Scientist: What is the target, and where does the antibody sit on it?

Colleague: It is a phage tail assembly chaperone from Pseudomonadota. The antibody Fv covers a largely helical surface and an adjoining loop. All structures and binding outcomes here are predictions from modeled complexes, not measurements.

Scientist: I number each chain sequentially, without an antibody numbering scheme.

The target is: MTNVTITPSEQIIKAATKELVVDDALGRKITLRKPSPLANLDFAKAAGGSELNMLYLAEVAHLKFVCAIDGEPVPTPASEAQLRALYQRLGEEGNEAAQRGVAASFINVATSESELKNS

The starting design is: VH: EVQLVQSGAEVKKPGSSVKVSCKASGGNFLGLYISWVRQAPGQGLEWMGGIFILTDIPNYAQKFQGRVTITADESTSTAYMELSSLRSEDTAVYYCARTLYLEVLKGVPLDSWGQGTLVTVSS VL: NFMLTQPHSVSESPGKTVTISCTRSSGSIGSNYVYWYQQRPGSAPTTVIYRNSNRPSGVPDRFSGSIDSSSNSASLTISGLKTEDEADYYCQSTELKYIYAVFGGGTKLTVL

Predicted structure:
């Protein structure tokens, strides 16, 4: 059953917590939300279990924004094992969609490639 | 377009600390990696460290580890660099510069720079 | 832990072509992207080349970047040299694991 919501974007943006839904290339709906303080704490624990690797952090930072896949709730990863499992569950298509949604909606800037390449 | 505006020039005594601010405007601060780069008079550019605003996690060049602290305040869209135990060699212009979040995976392109903050360390 | 070495200065006449080299001390120049910045006196740097060979919007096509594996170097080439090109030029690359910038020492370009 497809949960298609034609929700006025203004109503969603006005909610206490801004939620955004992106489609991935496999047709899944990835729901994104700004992480709560607890979600930030859980992500910090999940990402901080070994030596600091800034490239790794850049690659997984979007995962703390993922709160549902096809309407099914997804808890914020609280261990590296859970973080890697979510990363693998999203796969290439889901991670691309989630990164794109975070960049477009919570970062709200043009991609640096467009900005640097051509204006 | 993100613009970076830095705090004004400072004169400091040896042994003290300085904290330079870098306010981002015209874009989403959360989506930035903010670098700090210094330039002593007549010298080249020297990268000191940076911070992922999205994760609130800084990293530092080894030369400055232990003396530099980089922080950010999302509520004011401002990054800070604090350098402690100042010496005359720390006299330089201090720049902040930004890298867009997803571009960090391709290196650290510094595609927008603040105007610079002159810090003079003298007795 | 690599260094980038540039010539201290270069000079050339208007209308001519100049090439500024950027040589990597250890590891391959091709391992990481190279960026080039222009800095005029009293001003912050601005990007003239990103990811080895690409120009940002507003940078004239007479600026070009290249990589040479045999000399382990990157090059910035400016053709049709103009007096407004007189500036300091820096190459920059990145140590990927720790995500931090490594700058060359800078090259002062004098036009005539």
């Amino acid at each position: 059953m497809t949960n298609v919501t034609i929700t006025p974007s203004e109503q969603i943006i006005k909610a206490a917590t801004k939620e955004l839904v992106v489609d991935d290339a496999l047709g899944r709906k990835i729901t994104l939300r700004k992480p709560s303080p607890l979600a930030n704490l859980d992500f910090a624990k999940a990402a901080g279990g070994s030596e600091l690797n800034m490239l790794y952090l850049a690659e997984v930072a979007h995962l703390k924004f993922v709160c549902a896949i096809d309407g099914e709730p997804v808890p914020t990863p609280a261990s590296e094992a859970q973080l890697r499992a979510l990363y693998q569950r999203l796969g290439e298509e889901g991670n691309e969609a989630a990164q794109r949604g975070v960049a477009a909606s919570f970062i709200n800037v043009a991609t640096s490639e467009s900005e640097l390449k051509n204006s | 377009e993100v613009q970076l505006v830095q705090s004004g020039a400072e004169v400091k005594k040896p042994g003290s600390s300085v904290k330079v601010s870098c306010k981002a405007s015209g874009g989403n601060f959360l989506g930035l990696y903010i670098s700090w780069v210094r330039q002593a008079p007549g010298q080249g550019l020297e990268w000191m460290g940076g911070i992922f605003i999205l994760t609130d996690i800084p990293n530092y060049a080894q030369k400055f580890q232990g003396r530099v602290t980089i922080t950010a305040d999302e509520s004011t869209s401002t990054a800070y660099m604090e350098l402690s135990s100042l010496r005359s060699e720390d006299t330089a212009v201090y720049y902040c510069a930004r890298t867009l979040y997803l571009e960090v995976l391709k290196g650290v392109p510094l595609d927008s720079w603040g105007q610079g903050t002159l810090v003079t360390v003298s007795s | 832990n690599f260094m980038l070495t540039q010539p201290h200065s270069v000079s050339e006449s208007p209308g001519k072509t100049v090439t500024i080299s950027c040589t990597r001390s250890s590891g391959s120049i091709g391992s990481n992207y190279v960026y080039w910045y222009q800095q005029r006196p009293g001003s912050a740097p601005t990007t003239v080349i990103y990811r080895n060979s690409n120009r940002p919007s507003g940078v004239p096509d007479r600026f070009s970047g290249s990589i040479d594996s045999s000399s382990n170097s990157a090059s910035l080439t400016i053709s049709g040299l103009k007096t407004e090109d007189e500036a300091d030029y820096y190459c920059q690359s990145t140590e990927l694991k720790y995500i931090y910038a490594v700058f060359g020492g800078g090259t002062k370009l004098t036009v005539l």

What does heavy Phe52Leu do?

Colleague: This CDR-H2 phenylalanine rests against target Met54 and Ala58. With leucine, predicted binding is improved, and the candidate becomes the running best. Leucine keeps only the Ala58 contact, while light Leu96 now reaches target Leu55. A smaller hydrophobic side chain may let the two surfaces settle together more comfortably.

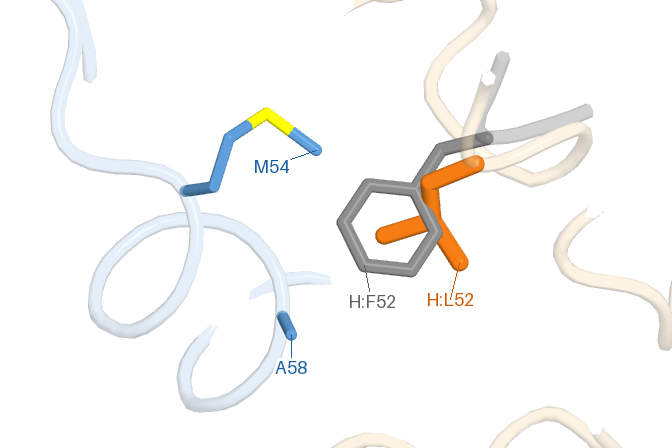
Heavy Phe52Leu beside target Met54 and Ala58, with the old side chain gray, the new one orange and target residues blue. Throughout, dashed lines are the polar contacts of just the one model drawn; the text counts only contacts that most of the models share.

Scientist: What about heavy Tyr101Ser with light Arg51Asn?

Colleague: The CDR-H3 tyrosine lies against target Ala103 and Ile107, and the CDR-L2 arginine forms a salt bridge with target Glu113. This candidate is expected to be a much weaker binder. It has no reliable pose. Removing an aromatic ring from a hydrophobic patch could be costly, but either substitution may contribute.

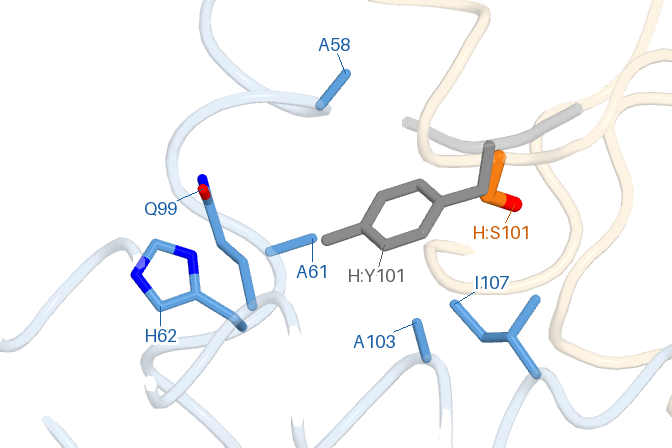
Heavy Tyr101Ser with target residues including Ala58, Ala103 and Ile107.

Scientist: And heavy Thr55Met?

Colleague: That CDR-H2 threonine touches target Ala61. Methionine is predicted to be tolerated, leaving the running best as it is. It keeps Ala61 and adds target Phe43, so there seems to be room for a flexible chain, though the extra contact brings no clear benefit.

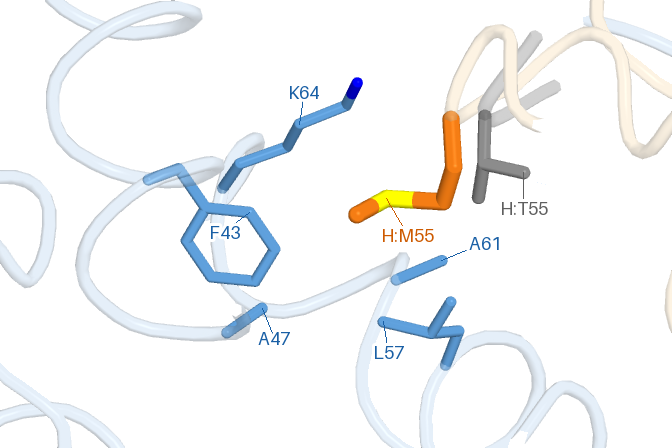
Heavy Thr55Met with target residues including Phe43 and Ala61.

Scientist: How does light Arg51Lys fare?

Colleague: It replaces the arginine paired with target Glu113, and predicted binding is essentially unchanged. Lysine finds no lasting partner, the pose shifts, and heavy Asn28 loses its hydrogen bond to the target Ile107 backbone. The salt bridge looks dispensable, which casts suspicion on the tyrosine loss in the earlier pair. The running best keeps arginine.

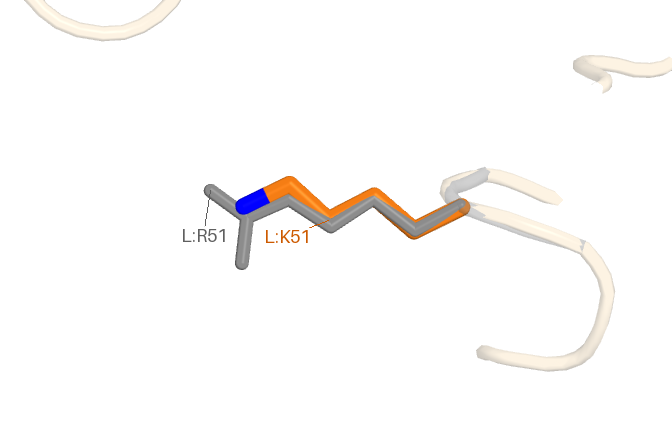
Light Arg51Lys, with the old binder laid onto the new pose and no target residue close enough to draw.

Scientist: What happens with light Tyr50Thr?

Colleague: This framework tyrosine leans on target Leu116. The substitution is predicted to be tolerated, but is not carried forward. Threonine makes no steady target contact, suggesting that touching Leu116 contributes little.

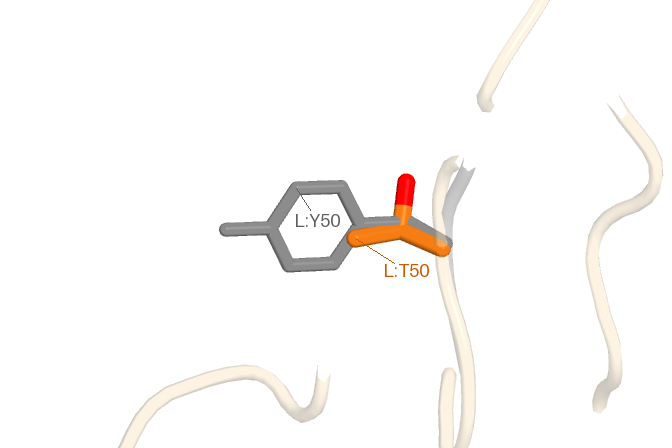
Light Tyr50Thr, with the old binder laid onto the new pose and no target residue within drawing range.

Scientist: And heavy Asn28Ser together with heavy Leu100Asp?

Colleague: Asn28, in CDR-H1, touches target Ile107 and hydrogen-bonds to its backbone. Leu100, in CDR-H3, only grazes target Ala110, Thr111 and Glu115. Predicted binding is about the same, so the running best stands. Serine touches Ile107 without the hydrogen bond, and aspartate has no consistent partner. Both that bond and the leucine's glancing contacts appear peripheral.

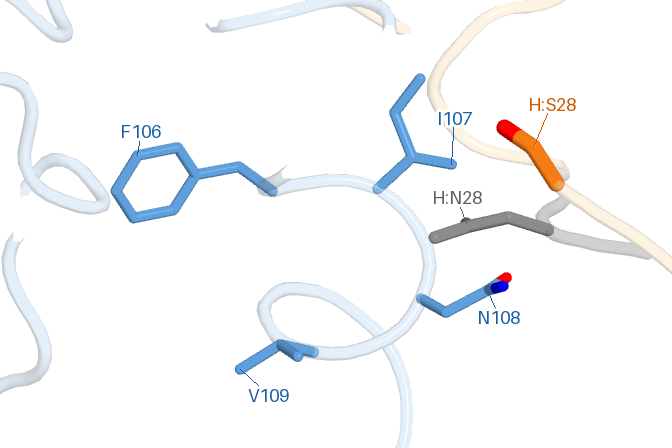
Heavy Asn28Ser beside target Phe106, Ile107, Asn108 and Val109.

Scientist: What comes of heavy Leu52Ser with light Leu96Ile?

Colleague: The heavy leucine meets target Ala58, and the light one, in CDR-L3, meets target Leu55. The pair is predicted to destabilize the complex severely, and no dependable pose emerges. Small, polar serine may leave a hydrophobic surface uncovered, while isoleucine branches nearer the backbone and may fit differently. Their effects cannot be separated.

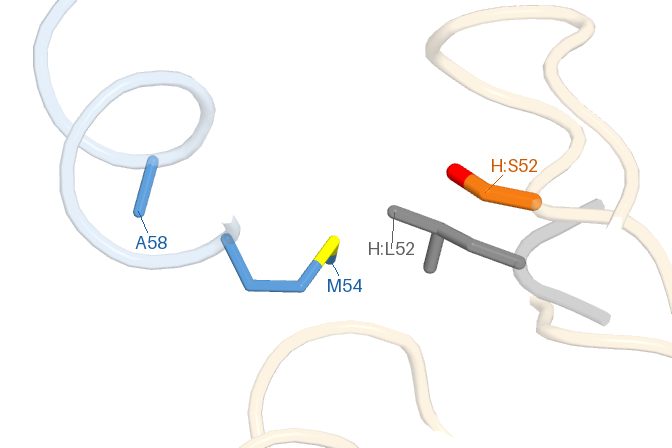
Heavy Leu52Ser beside target Met54 and Ala58.

Scientist: How about heavy Asn59Trp with heavy Glu103Thr?

Colleague: Asn59, in CDR-H2, sits against target Met54, while the CDR-H3 glutamate has no steady target contact. Predicted binding is greatly reduced, and the antibody cannot be placed with confidence. Tryptophan may be too bulky beside Met54, although an effect of threonine on the CDR-H3 loop is also possible.

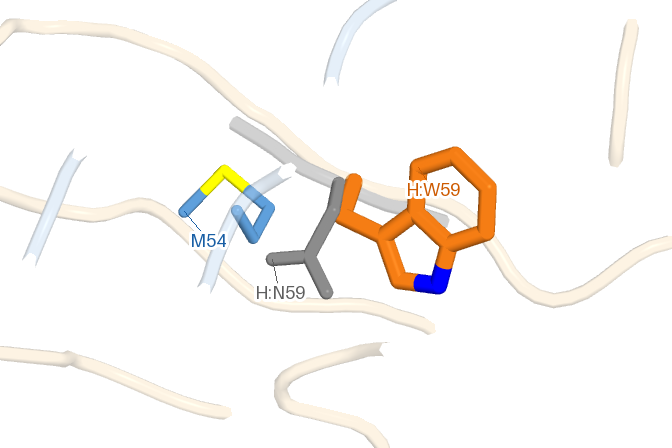
Heavy Asn59Trp near target Met54, with the variant laid onto the earlier design's pose.

Scientist: And heavy Tyr33Phe with heavy Leu52Trp?

Colleague: The CDR-H1 tyrosine just brushes target Met54, and the leucine contacts target Ala58. A weaker binder is expected. With the pose uncertain, I can only infer that heavy position 52 prefers a medium hydrophobic side chain. That fits phenylalanine, serine and tryptophan, but the lost tyrosine hydroxyl could matter too.

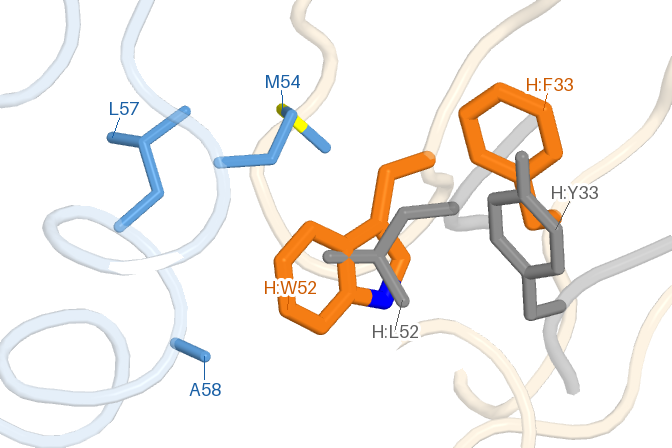
Heavy Leu52Trp and Tyr33Phe with target Met54, Leu57 and Ala58.

Scientist: What do light Tyr50Phe and light Ile99Leu do together?

Colleague: The tyrosine touches target Leu116, and the CDR-L3 isoleucine lies against target Met54 and Leu55. The pair is predicted to be strongly advantageous, and both substitutions enter the running best.

Phenylalanine has no steady target contact, and light Leu99 keeps only Met54. The gains are on the heavy chain: its Leu52 reaches target Leu57, its Asn59 reaches target Leu52, and its Tyr101 hydrogen-bonds to the backbone of target Ala58. Heavy Asn28 gives up its hydrogen bond. Leucine's different branching may let the heavy loops seat better, but neither substitution can take the credit alone.

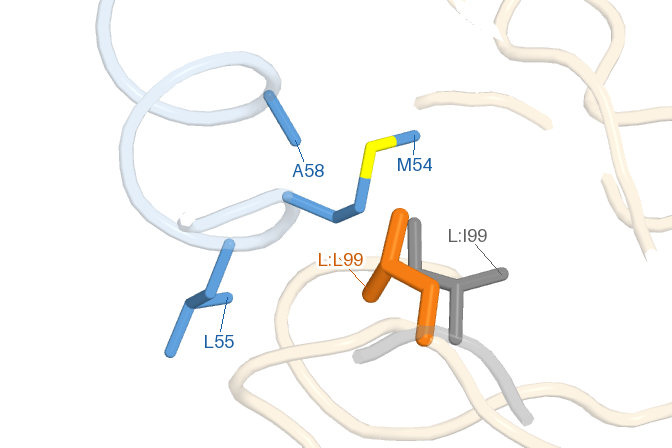
Light Ile99Leu beside target Met54, Leu55 and Ala58.

Scientist: From there, what about heavy Asn28Gly with heavy Ile57Leu?

Colleague: The asparagine still touches target Ile107, and the CDR-H2 isoleucine meets target Leu57. Predicted binding is reduced. Glycine only skims target Ile107 and Asn108, while the new leucine keeps its neighbor. Heavy Leu30 gains target Ile107 and light Leu99 gains target Leu55, but heavy Leu52 loses target Leu57, and heavy Tyr101 loses its packing and hydrogen bond at target Ala58. Those losses plausibly outweigh the gains, whichever substitution causes them.

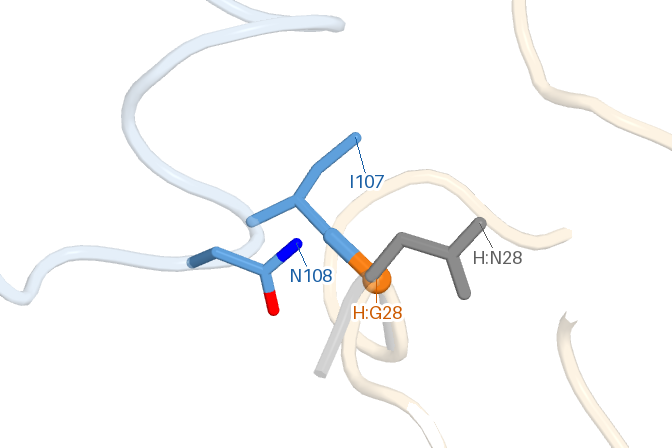
Heavy Asn28Gly beside target Ile107 and Asn108.

Scientist: What is predicted for heavy Asn59Arg?

Colleague: In the running best, this asparagine nestles against target Leu52 and Met54. Arginine is predicted to be very damaging. It retains only Met54, heavy Tyr101 lets go of target Ala58, and the salt bridge from light Lys97 to target Glu51 disappears. A long, positive side chain probably disturbs the fit around this target loop.

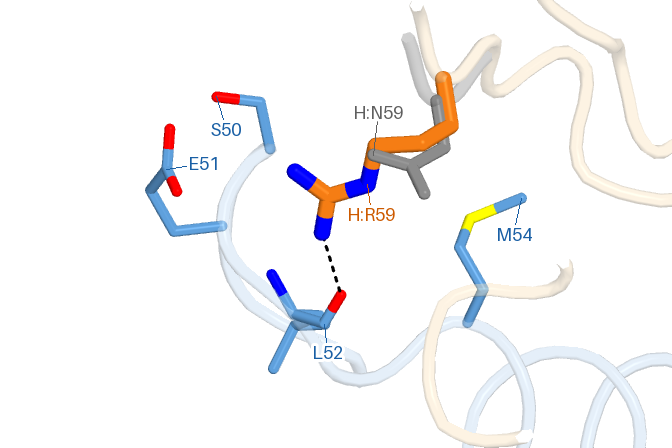
Heavy Asn59Arg with target Ser50, Glu51, Leu52 and Met54.

Scientist: And heavy Leu102Ile with light Leu99His?

Colleague: The CDR-H3 leucine rests on target Gln99 and Ala103, and the light leucine on target Met54. This candidate is expected to be a far weaker binder. The pose shifts, with isoleucine now at target Thr111 and histidine still at Met54. Heavy Tyr33 and Leu52 also reach Met54, and heavy Asn28 regains its hydrogen bond. However, heavy Asn59 loses target Leu52, heavy Tyr101 loses target Gln99, and the light Lys97 salt bridge breaks. Altered branching, a polar ring at a hydrophobic contact, or both may unseat the antibody.

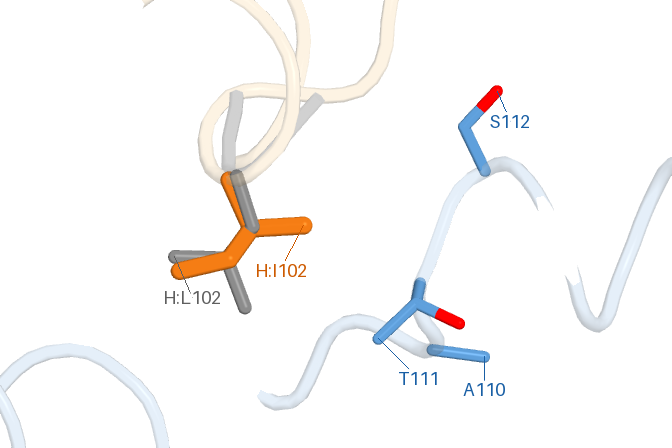
Heavy Leu102Ile near target Ala110, Thr111 and Ser112, with the old binder laid onto the new pose.

Scientist: How do heavy Gly26Asp and light Tyr98Arg fare?

Colleague: The CDR-H1 glycine hydrogen-bonds through its backbone to target Thr111, and the CDR-L3 tyrosine hydrogen-bonds to target Glu51. Predicted binding is sharply reduced. In a shifted pose, aspartate has no stable contact, arginine merely grazes target Met54, and heavy Tyr101 loses its hold on target Ala58. Arginine does not pair with Glu51, which suggests that opposite charge is insufficient without suitable geometry. Either substitution could account for the decline.

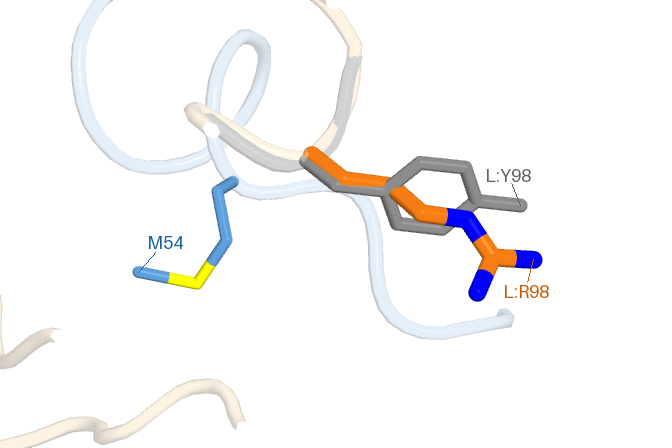
Light Tyr98Arg near target Met54, with the old binder laid onto the new pose.

Scientist: What about heavy Asn59Gln?

Colleague: This lengthens by one methylene the amide that touches target Leu52 and Met54. It is predicted to destabilize the complex, though less than arginine does. Glutamine keeps Met54 and loses Leu52. Alongside the arginine and tryptophan candidates, that suggests a space suited to a short side chain.

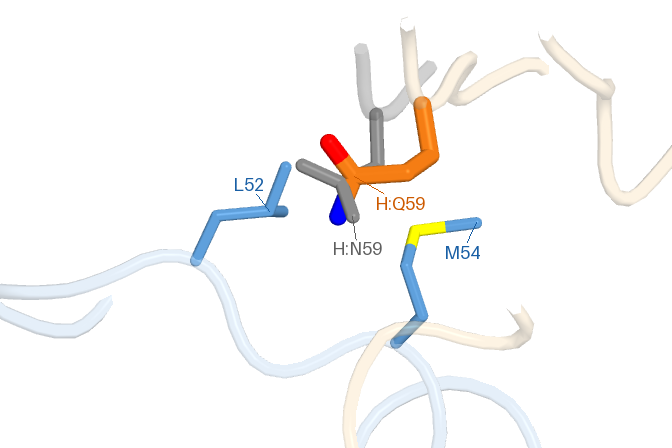
Heavy Asn59Gln beside target Leu52 and Met54.

Scientist: And light Lys97Ile with light Leu99Val?

Colleague: The CDR-L3 lysine forms the salt bridge to target Glu51, touches target Asn53, and makes backbone-to-backbone hydrogen bonds with target Met54 and Leu55. The leucine contacts Met54. The pair is predicted to be highly damaging. Isoleucine keeps only Asn53, while valine touches Met54 and Leu55. The heavy chain gains packing at target Met54 and Ala58, but its Asn59 loses target Leu52, and its Tyr101 loses target Gln99 and the Ala58 hydrogen bond. Added hydrophobic contact apparently cannot replace the polar network, although valine may share the blame.

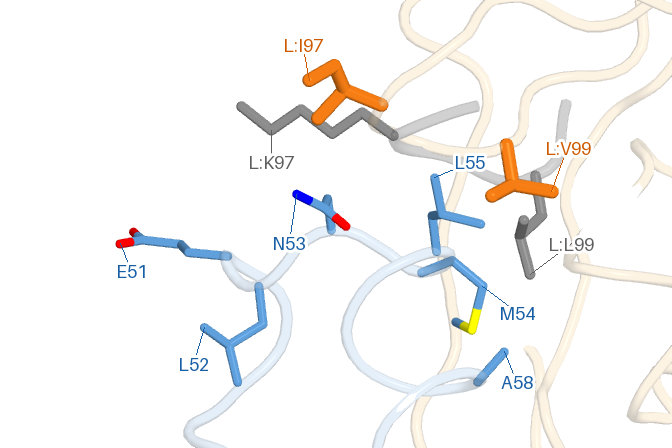
Light Lys97Ile and Leu99Val with target residues including Glu51, Asn53, Met54 and Leu55.

Scientist: What does heavy Thr55Phe do?

Colleague: Here the threonine lightly touches target Phe43, Leu57, Ala61 and Lys64. With phenylalanine, a much weaker binder is expected. The ring presses against the first three, and the pose shifts. Heavy Tyr101 trades its Ala58 contacts for target Ile107, light Phe50 reaches target Leu116, and heavy Leu54 loses target Val102. Since flexible methionine is tolerated in the earlier background, the rigid ring may be levering the antibody out of position.

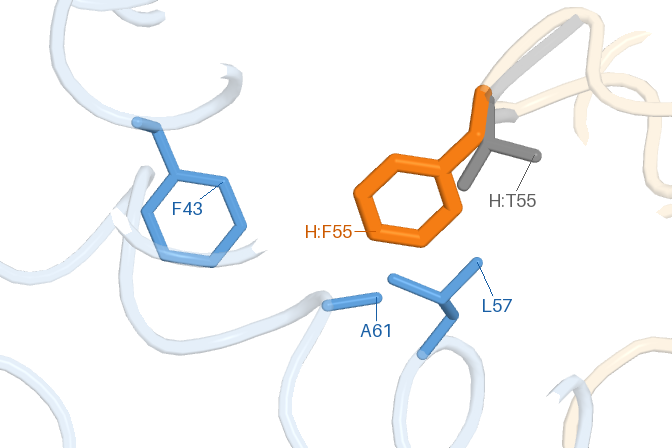
Heavy Thr55Phe with target Phe43, Leu57 and Ala61, with the old binder laid onto the new pose.

Scientist: Which candidate ranks highest overall?

Colleague: The one carrying heavy Phe52Leu, light Tyr50Phe and light Ile99Leu. Its predicted binding is greatly improved over the start, with moderate confidence in the modeled interface.

Its sequence is: VH: EVQLVQSGAEVKKPGSSVKVSCKASGGNFLGLYISWVRQAPGQGLEWMGGILILTDIPNYAQKFQGRVTITADESTSTAYMELSSLRSEDTAVYYCARTLYLEVLKGVPLDSWGQGTLVTVSS VL: NFMLTQPHSVSESPGKTVTISCTRSSGSIGSNYVYWYQQRPGSAPTTVIFRNSNRPSGVPDRFSGSIDSSSNSASLTISGLKTEDEADYYCQSTELKYLYAVFGGGTKLTVL

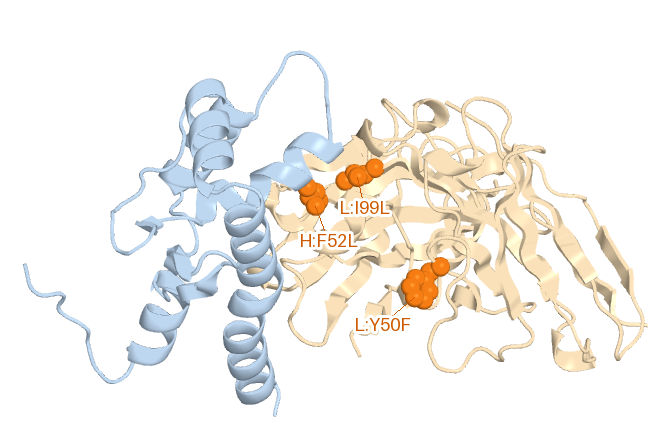
The whole final complex, with the target pale blue, the binder pale orange and side chains that differ from the start as orange spheres.

Scientist: So what does this target want from a binder?

Colleague: Along the helices, the predictions favor medium aliphatic side chains. Heavy Leu52, Leu54, Ile57 and Leu105 cover the patch around target Leu57, Ala58, Ala61 and Phe65. Heavy Tyr101 and Leu102 cover target Gln99 and Ala103, and the tyrosine adds a hydrogen bond to the Ala58 backbone that many lower-ranked candidates lose.

At the target loop, they favor light Lys97 and Tyr98 as polar partners for Glu51, with light Leu99 and a short amide at heavy 59 beside Met54. Several of these preferences rest on paired substitutions and remain tentative. Light 50 and 51 and heavy 28 and 100 accept at least some variation.

They disfavor longer side chains at heavy 59, an aromatic ring at heavy 55, and probably very small or bulky residues at heavy 52. Extra contacts are best avoided when they cost the Ala58 hydrogen bond or the Glu51 salt bridge.